Designing a minibinder against an ester cyclase, one edit after another

The chemical problem at this site is that greasy and charged surfaces lie side by side. The target, an ester cyclase from a SAR324 cluster bacterium, offers methionines, isoleucines and aromatic rings, along with acidic side chains and stretches of accessible backbone. The binder, an 82-residue helical protein, has to cover the nonpolar parts without leaving polar groups buried and unpaired.

Target sequence: MTNSELTEKTLSLFNQANWDEWRKYVTNDATMEDMAAGIKAVGVDEVVGYVQGWKTGFPDMEGTCVNRIDAGDTLVEECTWTGTHTGNIMTPDGGTIPPTGKSVNLKNVLIYEFEGERIKSMKNYLDMMTMMSQLGLAG

Starting binder: MKEKIKKLIEEVADKLAKLADSGNSSPTLFTLMFSFQAVQSMAEAVLKRDDPSEESVRRMAEKLRKFLRAADRLLREARERQ

A model of the two together, with the target as the first chain:
Amino acid sequence: MTNSELTEKTLSLFNQANWDEWRKYVTNDATMEDMAAGIKAVGVDEVVGYVQGWKTGFPDMEGTCVNRIDAGDTLVEECTWTGTHTGNIMTPDGGTIPPTGKSVNLKNVLIYEFEGERIKSMKNYLDMMTMMSQLGLAG
Amino acid sequence: MKEKIKKLIEEVADKLAKLADSGNSSPTLFTLMFSFQAVQSMAEAVLKRDDPSEESVRRMAEKLRKFLRAADRLLREARERQ
Repeated sequence: MTNSELTEKTLSLFNQANWDEWRKYVTNDATMEDMAAGIKAVGVDEVVGYVQGWKTGFPDMEGTCVNRIDAGDTLVEECTWTGTHTGNIMTPDGGTIPPTGKSVNLKNVLIYEFEGERIKSMKNYLDMMTMMSQLGLAG
Repeated sequence: MKEKIKKLIEEVADKLAKLADSGNSSPTLFTLMFSFQAVQSMAEAVLKRDDPSEESVRRMAEKLRKFLRAADRLLREARERQ
């Protein structure tokens, strides 16, 4: 499986919300950095939780890869994402950010590094201001 | 160990709710609330493990404490304007 096939596979599994299969394609010590939010998921459990969080907020979210630049040990992936913010975020005391009901059409860049046929690290570059504007949260 | 994470989640959520109830509508607050949703999802994934490593719990607690400090800073700033 080439690196491009690997990242296309994980994108497909994300779209299907198939987390049991998705996690098999990252290393146990994988990382995911959200560059806009300034947070870093460390280890496969946190990484799966991070990507699951997107589907929790946007259950119908789907991504499409519009460009891949395979540089060997590094791969750059440009994707478009559509979805509607209808999901609730559960907390132990019931305090949640209410869903906005608004739809998004977003672009991101993911930068991947690999270890064998598994993803070792991911950096997510998303335009947070555009997303907040589309959700009606930042004006 | 797991109880510590649950308590930190509750503390952050409570402080963010207080800020929202006080009429705070700054872009900083909205960004913090949205980012906190992602960290909650990460924490739930860690808590689903039967025996999470001490290191994984410590790392998650530190992430949550950063949110707590940010929320406390915003609460302090709101009081100083009064």

All structures and binding changes here are computed, and none is confirmed by measurement. Each candidate is made from, and compared with, the best design so far, which I call the template. Edits are always to the binder.

Candidate 1. The edits are threonine 31 to phenylalanine and serine 41 to glutamine, both in helix 2. Thr31 grazes the target's Met132, and Ser41 hydrogen-bonds to the backbone of its Gly49 and Gly53. Predicted binding is weaker. Phe31 reaches the target's Ala36, Ala37, Met128 and Met132, while Gln41 trades the backbone bonds for one to its Thr56. That trade may be the cost, though the edits are not separated.

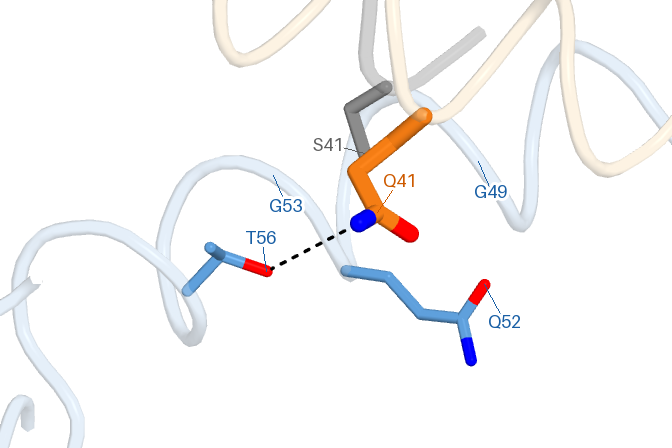
Serine 41 to glutamine near the target's Gly49, Gly53 and Thr56, with the old side chain gray, the new one orange and target residues blue. Here and below, any dashes link polar atoms that lie close in one sampled model; some don't hold up in repeat predictions, and the text doesn't count them.

Candidate 2. Alanine 45 to glutamine changes a helix 2 residue that only brushes the target's Asp45 and Gly49. This candidate is predicted to bind more tightly and becomes the template. Gln45 lies against the target's Asp45, Val48 and Gly49 and hydrogen-bonds to its Gln52. The longer side chain probably fills vacant space while giving its amide a partner.

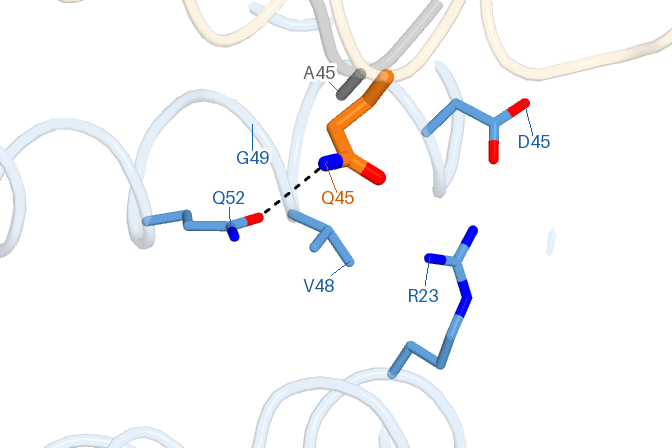
Alanine 45 to glutamine, with the target's Asp45, Val48, Gly49 and Gln52.

Candidate 3. Glutamate 10 to valine, in helix 1, comes with alanine 38 to leucine, in helix 2. Glu10 rests on the target's Pro92, and Ala38 makes slight contact with its Ile39, Gly49 and Tyr50. Predicted binding is stronger, and both edits join the template. Val10 keeps the proline contact, and Leu38 nestles among the target's Ile39, Tyr50, Gly53 and Trp54. Filling that hydrophobic hollow is a plausible explanation, but Val10 may contribute too.

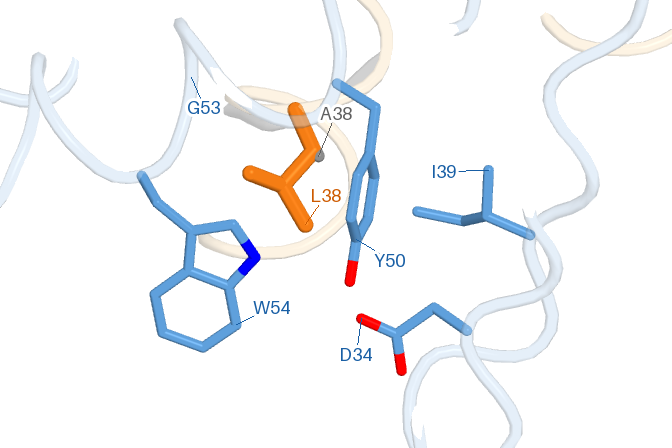
Alanine 38 to leucine, with the target's Ile39, Tyr50, Gly53 and Trp54.

Candidate 4. The edits are glutamine 37 to glutamate, leucine 38 to alanine and glutamine 45 to asparagine. On the target, Gln37 meets Ile89 and bonds to the Gly53 backbone, Leu38 fills the hollow, and Gln45 spans Asp45 to Gln52. The result is predicted to bind more weakly. Glu37 loses the backbone bond, Ala38 keeps only the target's Tyr50, and Asn45 still bonds to its Gln52 but misses Val48 and Gly49. Reduced packing and a charge beside isoleucine could both hurt.

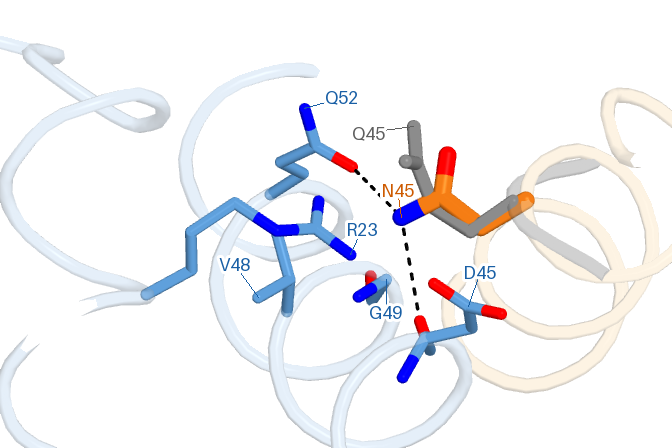
Glutamine 45 to asparagine, with the target's Asp45, Val48, Gly49 and Gln52.

Candidate 5. Proline 27 to tyrosine alters a helix 2 residue in glancing contact with the target's Leu137. Predicted binding is essentially unchanged, so the template stays. Tyr27 lies across the target's Met128, Met129 and Met132, and the contacts do not explain why this brings no gain.

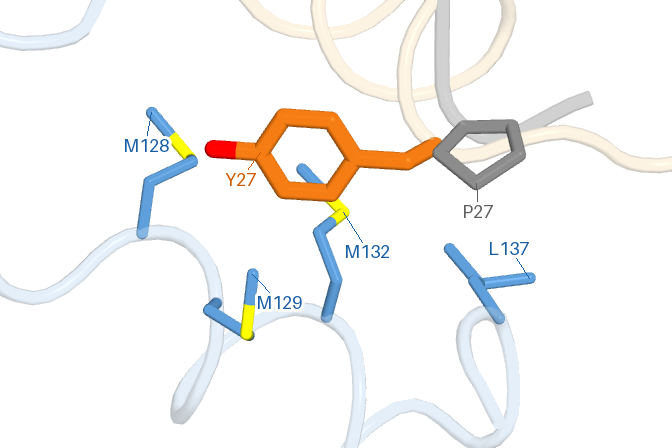
Proline 27 to tyrosine, with the target's Met128, Met129, Met132 and Leu137.

Candidate 6. Serine 41 to glycine is combined with serine 56 to alanine and arginine 59 to glutamine, both in helix 3. Ser41 holds its backbone bonds, Ser56 skims the target's Glu46, and Arg59 forms a salt bridge with that glutamate and bonds to the target's Val42 backbone. Binding is predicted to weaken. Ala56 changes little, but Gly41 and Gln59 give up all those polar links, which likely accounts for the drop.

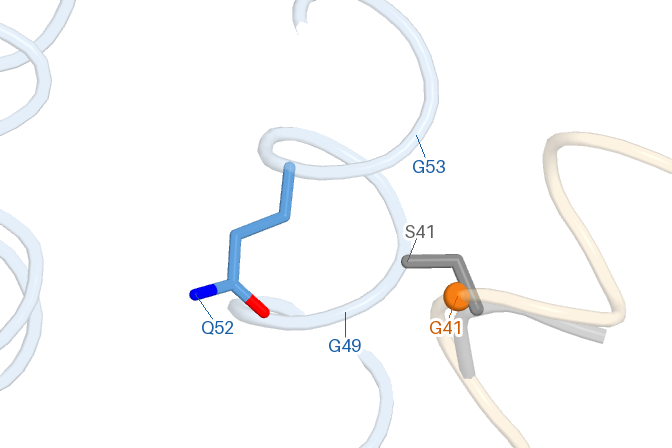
Serine 41 to glycine, with the target's Gly49, Gln52 and Gly53.

Candidate 7. Here the edits are phenylalanine 30 to glutamate and leucine 38 to alanine. Phe30, in helix 2, covers the target's Met132 and Leu137, and Leu38 sits by its Tyr50 and Trp54. Predicted binding is much weaker. Glu30 retains only the Leu137 contact, and Ala38 hardly reaches the target. Two hydrophobic patches are disturbed at once, one by a carboxylate that is probably costly to strip of water.

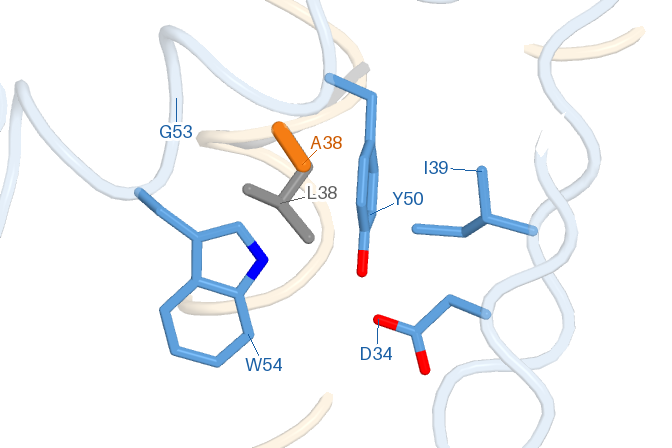
Leucine 38 to alanine, with the target's Ile39, Tyr50, Gly53 and Trp54.

Candidate 8. Aspartate 14 to arginine reverses a helix 1 charge close to the target's Asp93. There is no appreciable change in predicted binding, and the edit is not kept. The like-charge pairing disappears, but Arg14 finds no stable partner. Water may already screen the original repulsion.

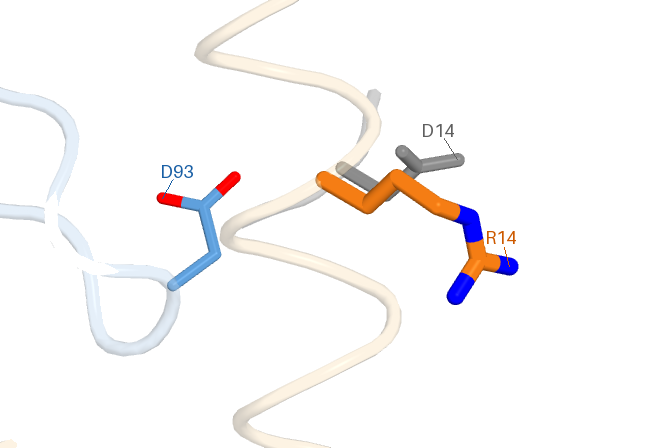
Aspartate 14 to arginine, with the target's Asp93.

Candidate 9. Phenylalanine 34 to tyrosine, in helix 2, accompanies arginine 59 to lysine. Phe34 sits against the target's Trp54, Phe58 and Met131, while Arg59 engages its Val42 and Glu46. This pair is predicted to bind more weakly. Tyr34 hydrogen-bonds to the target's Asp34 but leaves Phe58, and Lys59 makes no lasting contact. Burying a hydroxyl may cost more than its bond returns, and positive charge alone does not appear to reproduce arginine's contacts.

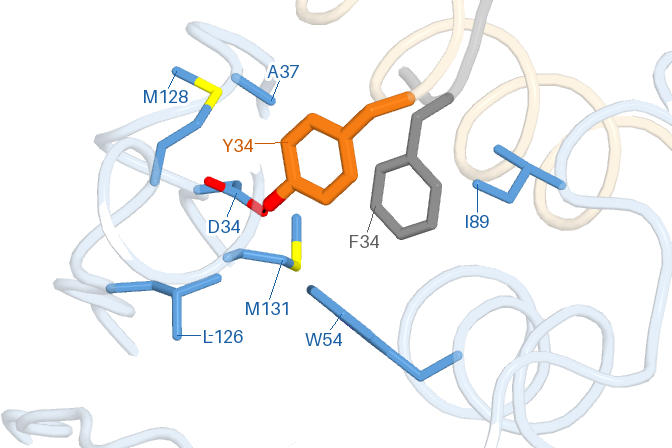
Phenylalanine 34 to tyrosine, with the target's Asp34, Trp54, Met128 and Met131.

Candidate 10. The edits are phenylalanine 30 to leucine and threonine 31 to methionine. Phe30 lies on the target's Met132 and Leu137, and Thr31 just reaches its Met128 and Met132. Predicted binding stays about level, leaving the template as it is. Leu30 largely withdraws, while Met31 settles on the target's Met128. A loss and a gain may cancel, or both may be small.

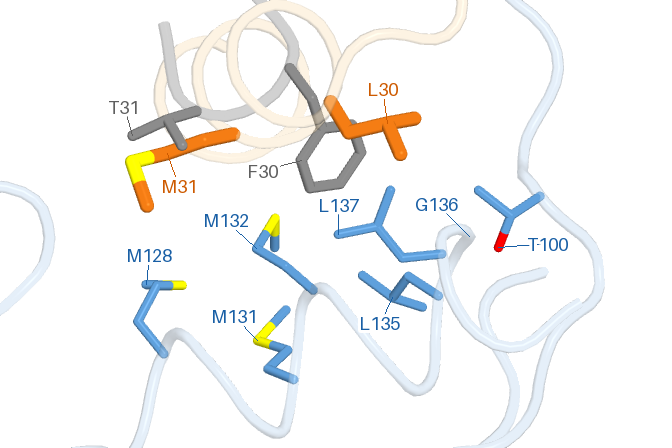
Phenylalanine 30 to leucine and threonine 31 to methionine, with the target's Met128, Met132 and Leu137.

Candidate 11. Phenylalanine 34 to tyrosine is paired with methionine 42 to leucine. Phe34 contacts the target's Trp54, Phe58 and Met131, and Met42, also in helix 2, stretches across its Ile39, Ala41, Glu46, Gly49 and Tyr50. The candidate is predicted to bind far more weakly. Tyr34 now has no hydrogen bond to the target, Leu42 misses its Ile39 and Gly49, and the binder's Arg59 loses its salt bridge. An unpaired hydroxyl and leucine's shorter, branched shape are both suspects.

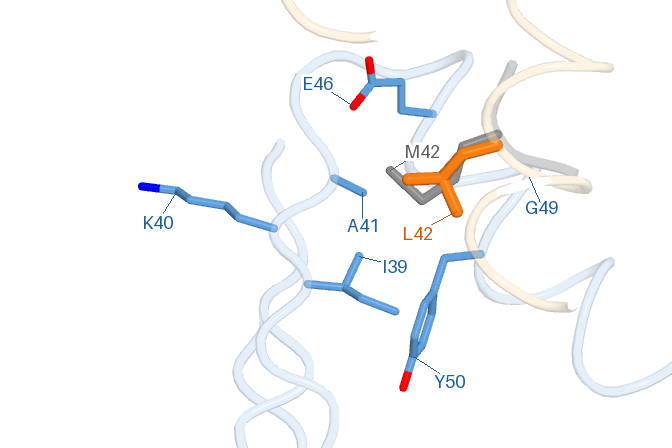
Methionine 42 to leucine, with the target's Ile39, Ala41, Glu46, Gly49 and Tyr50.

Candidate 12. The edits are threonine 31 to alanine, glutamine 40 to serine and serine 41 to glycine. Thr31 and Gln40 lightly touch target methionines, and Ser41 bonds to the target's Gly49 and Gly53. Weaker binding is predicted. Ala31 and Gly41 make only marginal contact, and Ser40 makes no steady contact. The missing Ser41 hydroxyl is the clearest loss, though glycine may also loosen the helix.

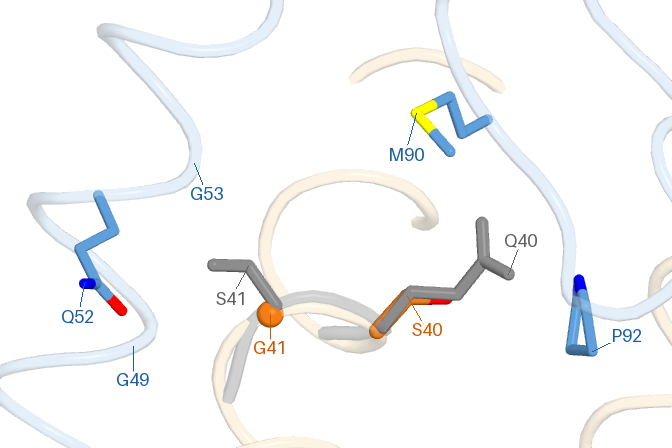
Serine 41 to glycine and glutamine 40 to serine, with the target's Gly49, Gly53 and Met90.

Candidate 13. This one combines phenylalanine 30 to valine, arginine 59 to tyrosine and methionine 60 to tyrosine. On the target, Phe30 covers Met132 and Leu137, Arg59 holds Val42 and Glu46, and Met60 leans on Glu46. Predicted binding is far weaker. Val30 moves to the target's Thr100 and Leu135, and the tyrosines bond to its Lys40 backbone and Glu46, but the salt bridge from position 59 is gone. Contacts change elsewhere too, suggesting that the binder sits differently.

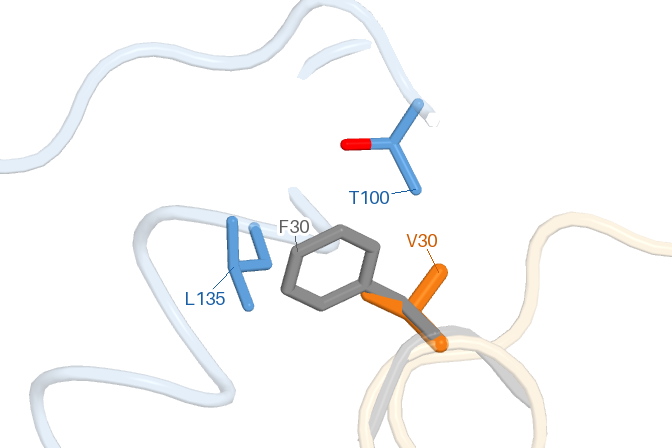
Phenylalanine 30 to valine, with the target's Thr100 and Leu135 and the old binder overlaid on the new pose.

Candidate 14. Serine 41 to tyrosine is the only edit, replacing the hydroxyl that bonds to the target's Gly49 and Gly53 backbone. The candidate is predicted to bind more weakly. The ring touches the target's Gly49, Gly53, Thr56 and Ile89 but makes neither bond. Since glycines let a neighboring helix come very close, a small hydrogen-bond donor seems to suit this spot better than extra surface.

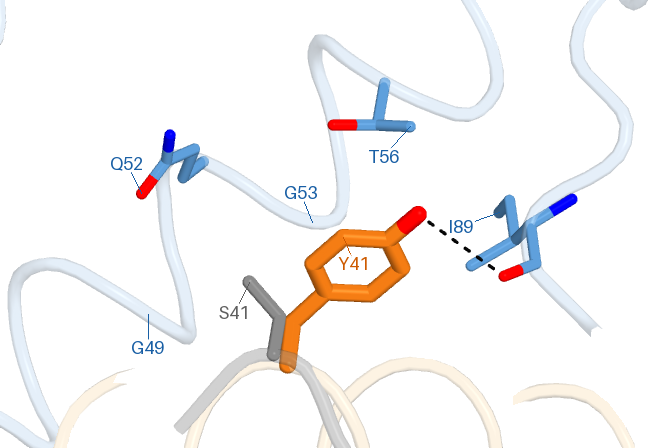
Serine 41 to tyrosine, with the target's Gly49, Gly53, Thr56 and Ile89.

Candidate 15. Serine 41 to leucine comes with glutamine 45 to serine. Both original residues hydrogen-bond to one target helix, Ser41 at Gly49 and Gly53, and Gln45 at Gln52. Predicted binding weakens sharply. Leu41 merely rests on the target's Gly53, and Ser45 bonds to its Asp45 backbone but loses glutamine's packing and Gln52 bond. Disturbing adjacent helical turns probably compounds the damage.

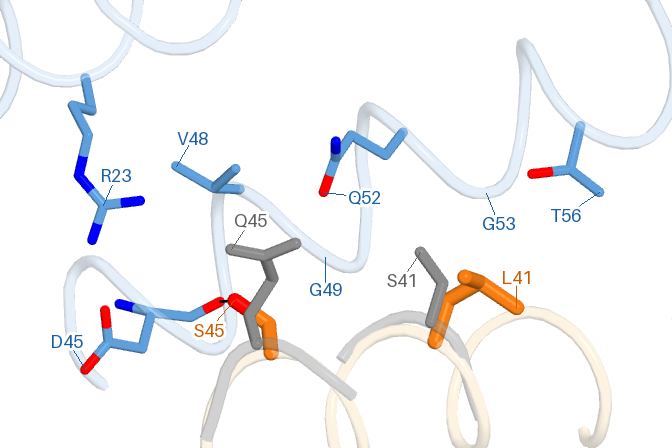
Glutamine 45 to serine and serine 41 to leucine, with the target's Asp45, Gly49, Gln52 and Gly53.

Candidate 16. The edits are lysine 6 to arginine, threonine 31 to methionine and glutamine 37 to methionine. Lys6, in helix 1, has no stable target contact, Thr31 grazes the target's Met128 and Met132, and Gln37 meets its Ile89 and Gly53 backbone. This design is predicted to bind more tightly, and all three edits enter the template. Arg6 remains unengaged, Met31 presses on both methionines, and Met37 gives up the hydrogen bond to lie along the target's Gly57, Asn88 and Ile89. Better nonpolar packing is the likely cause, though no edit is isolated.

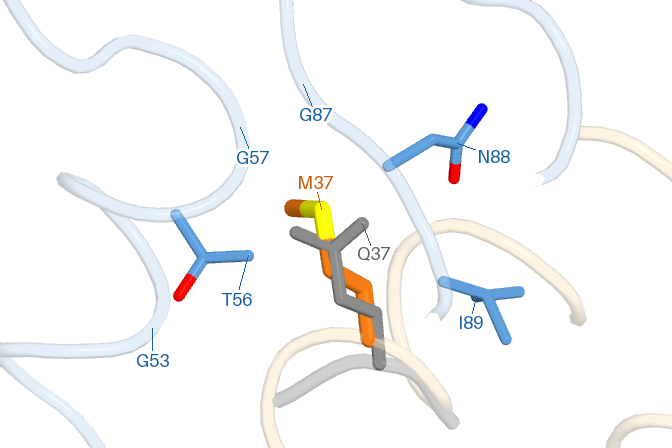
Glutamine 37 to methionine, with the target's Gly53, Gly57, Asn88 and Ile89.

Candidate 17. Alanine 13 to glycine and alanine 17 to valine, in helix 1, join phenylalanine 30 to leucine. Ala13 skims the target's loop from Ile89 to Pro92, Ala17 meets its Ile97, and Phe30 spans its Met131, Met132, Leu135 and Leu137. Predicted binding is weaker. Gly13 and Val17 scarcely touch the target, and Leu30 keeps only Leu137. Because Leu30 is tolerated in candidate 10, the helix 1 edits, both less helix-friendly than alanine, may share the blame.

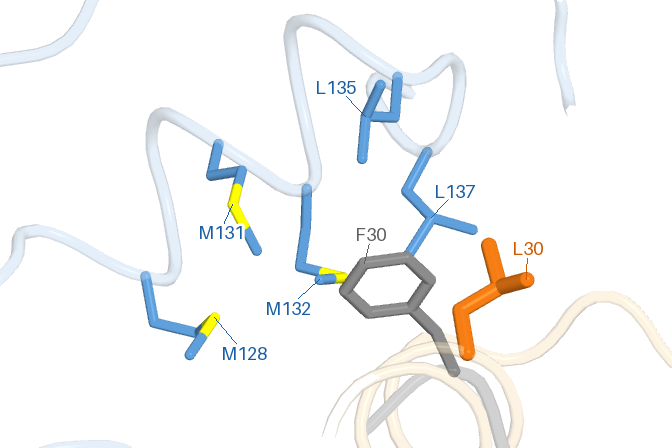
Phenylalanine 30 to leucine, with the target's Met131, Met132, Leu135 and Leu137.

Candidate 18. The edits are phenylalanine 34 to leucine, valine 46 to asparagine and methionine 60 to histidine. On the target, Phe34 contacts Trp54, Met128 and Met131, Val46 brushes Asp45 and Glu46, and Met60 rests on Glu46. This combination is predicted to bind much more weakly. Leu34 loses the target's Met131, Asn46 remains peripheral, and His60 bonds to its Glu46. Losing the aromatic ring may matter most, but the other edits cannot be excluded.

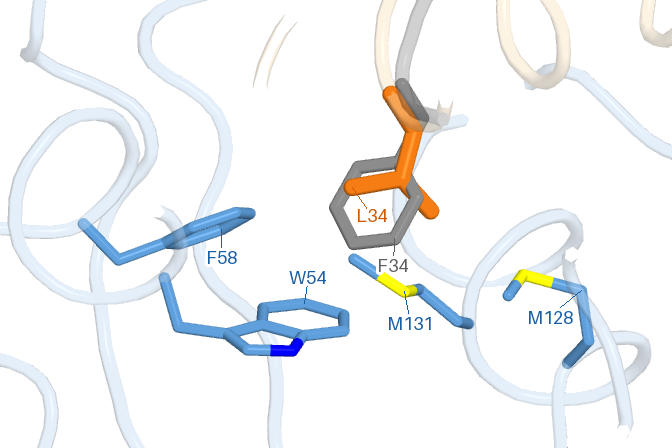
Phenylalanine 34 to leucine, with the target's Trp54, Phe58, Met128 and Met131.

Candidate 19. Glutamine 40 to phenylalanine replaces a residue that, in this template, lies on the target's Met90 and hydrogen-bonds to its backbone. Binding is predicted to be weaker. Phe40 contacts the target's Ile89, Met90 and Thr91 without that bond, and the binder's Ala17, Met33 and Phe34 shed contacts. The ring may be nudging the loop or the binder out of place.

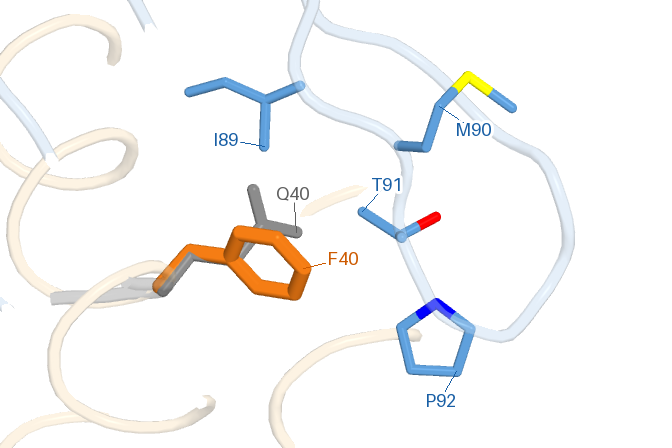
Glutamine 40 to phenylalanine, with the target's Ile89, Met90 and Thr91.

The best design overall is candidate 16, which carries Arg6, Val10, Met31, Met37, Leu38 and Gln45. It is predicted to bind far more tightly than the starting binder, with a confidently modelled interface.

Final sequence: MKEKIRKLIVEVADKLAKLADSGNSSPTLFMLMFSFMLVQSMAEQVLKRDDPSEESVRRMAEKLRKFLRAADRLLREARERQ

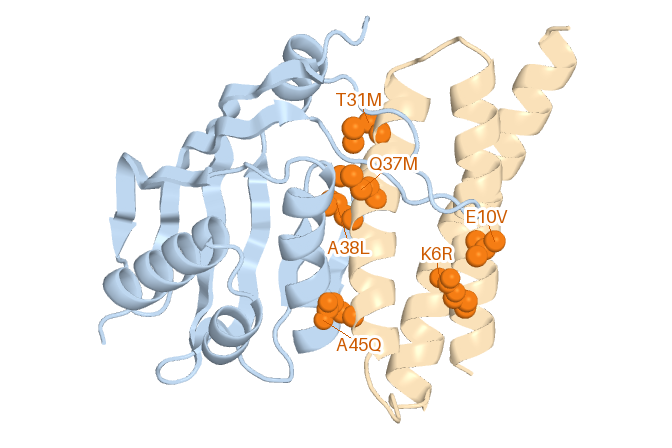
The final complex, with the target pale blue, the binder pale orange and side chains that differ from the start shown as orange spheres.

For this target, the predictions favor a helix 2 that carries most of the interface with well-fitted nonpolar side chains. That means Phe30 and Met31 on the target's methionine-rich patch around Met132, Phe34 and Leu38 by its Trp54, Met37 along its Ile89, and Met42 reaching from its Ile39 to Tyr50. Much of this evidence comes from combined edits, so individual contributions are uncertain.

They also favor polar groups of the proper length: a small Ser41 against the target's Gly49 and Gly53 backbone, Gln45 reaching its Gln52, Gln40 at its Met90 backbone, and Arg59 in helix 3 pairing with its Glu46. The things to avoid are bulk or glycine at 41, an aromatic ring at 40, and shorter side chains at 38 or 45. Designs with glutamate at 30 or 37, or with Phe34 or Arg59 replaced, also fare poorly. Extra contact alone is not enough, especially where it displaces a hydrogen bond from Ser41 or Gln40.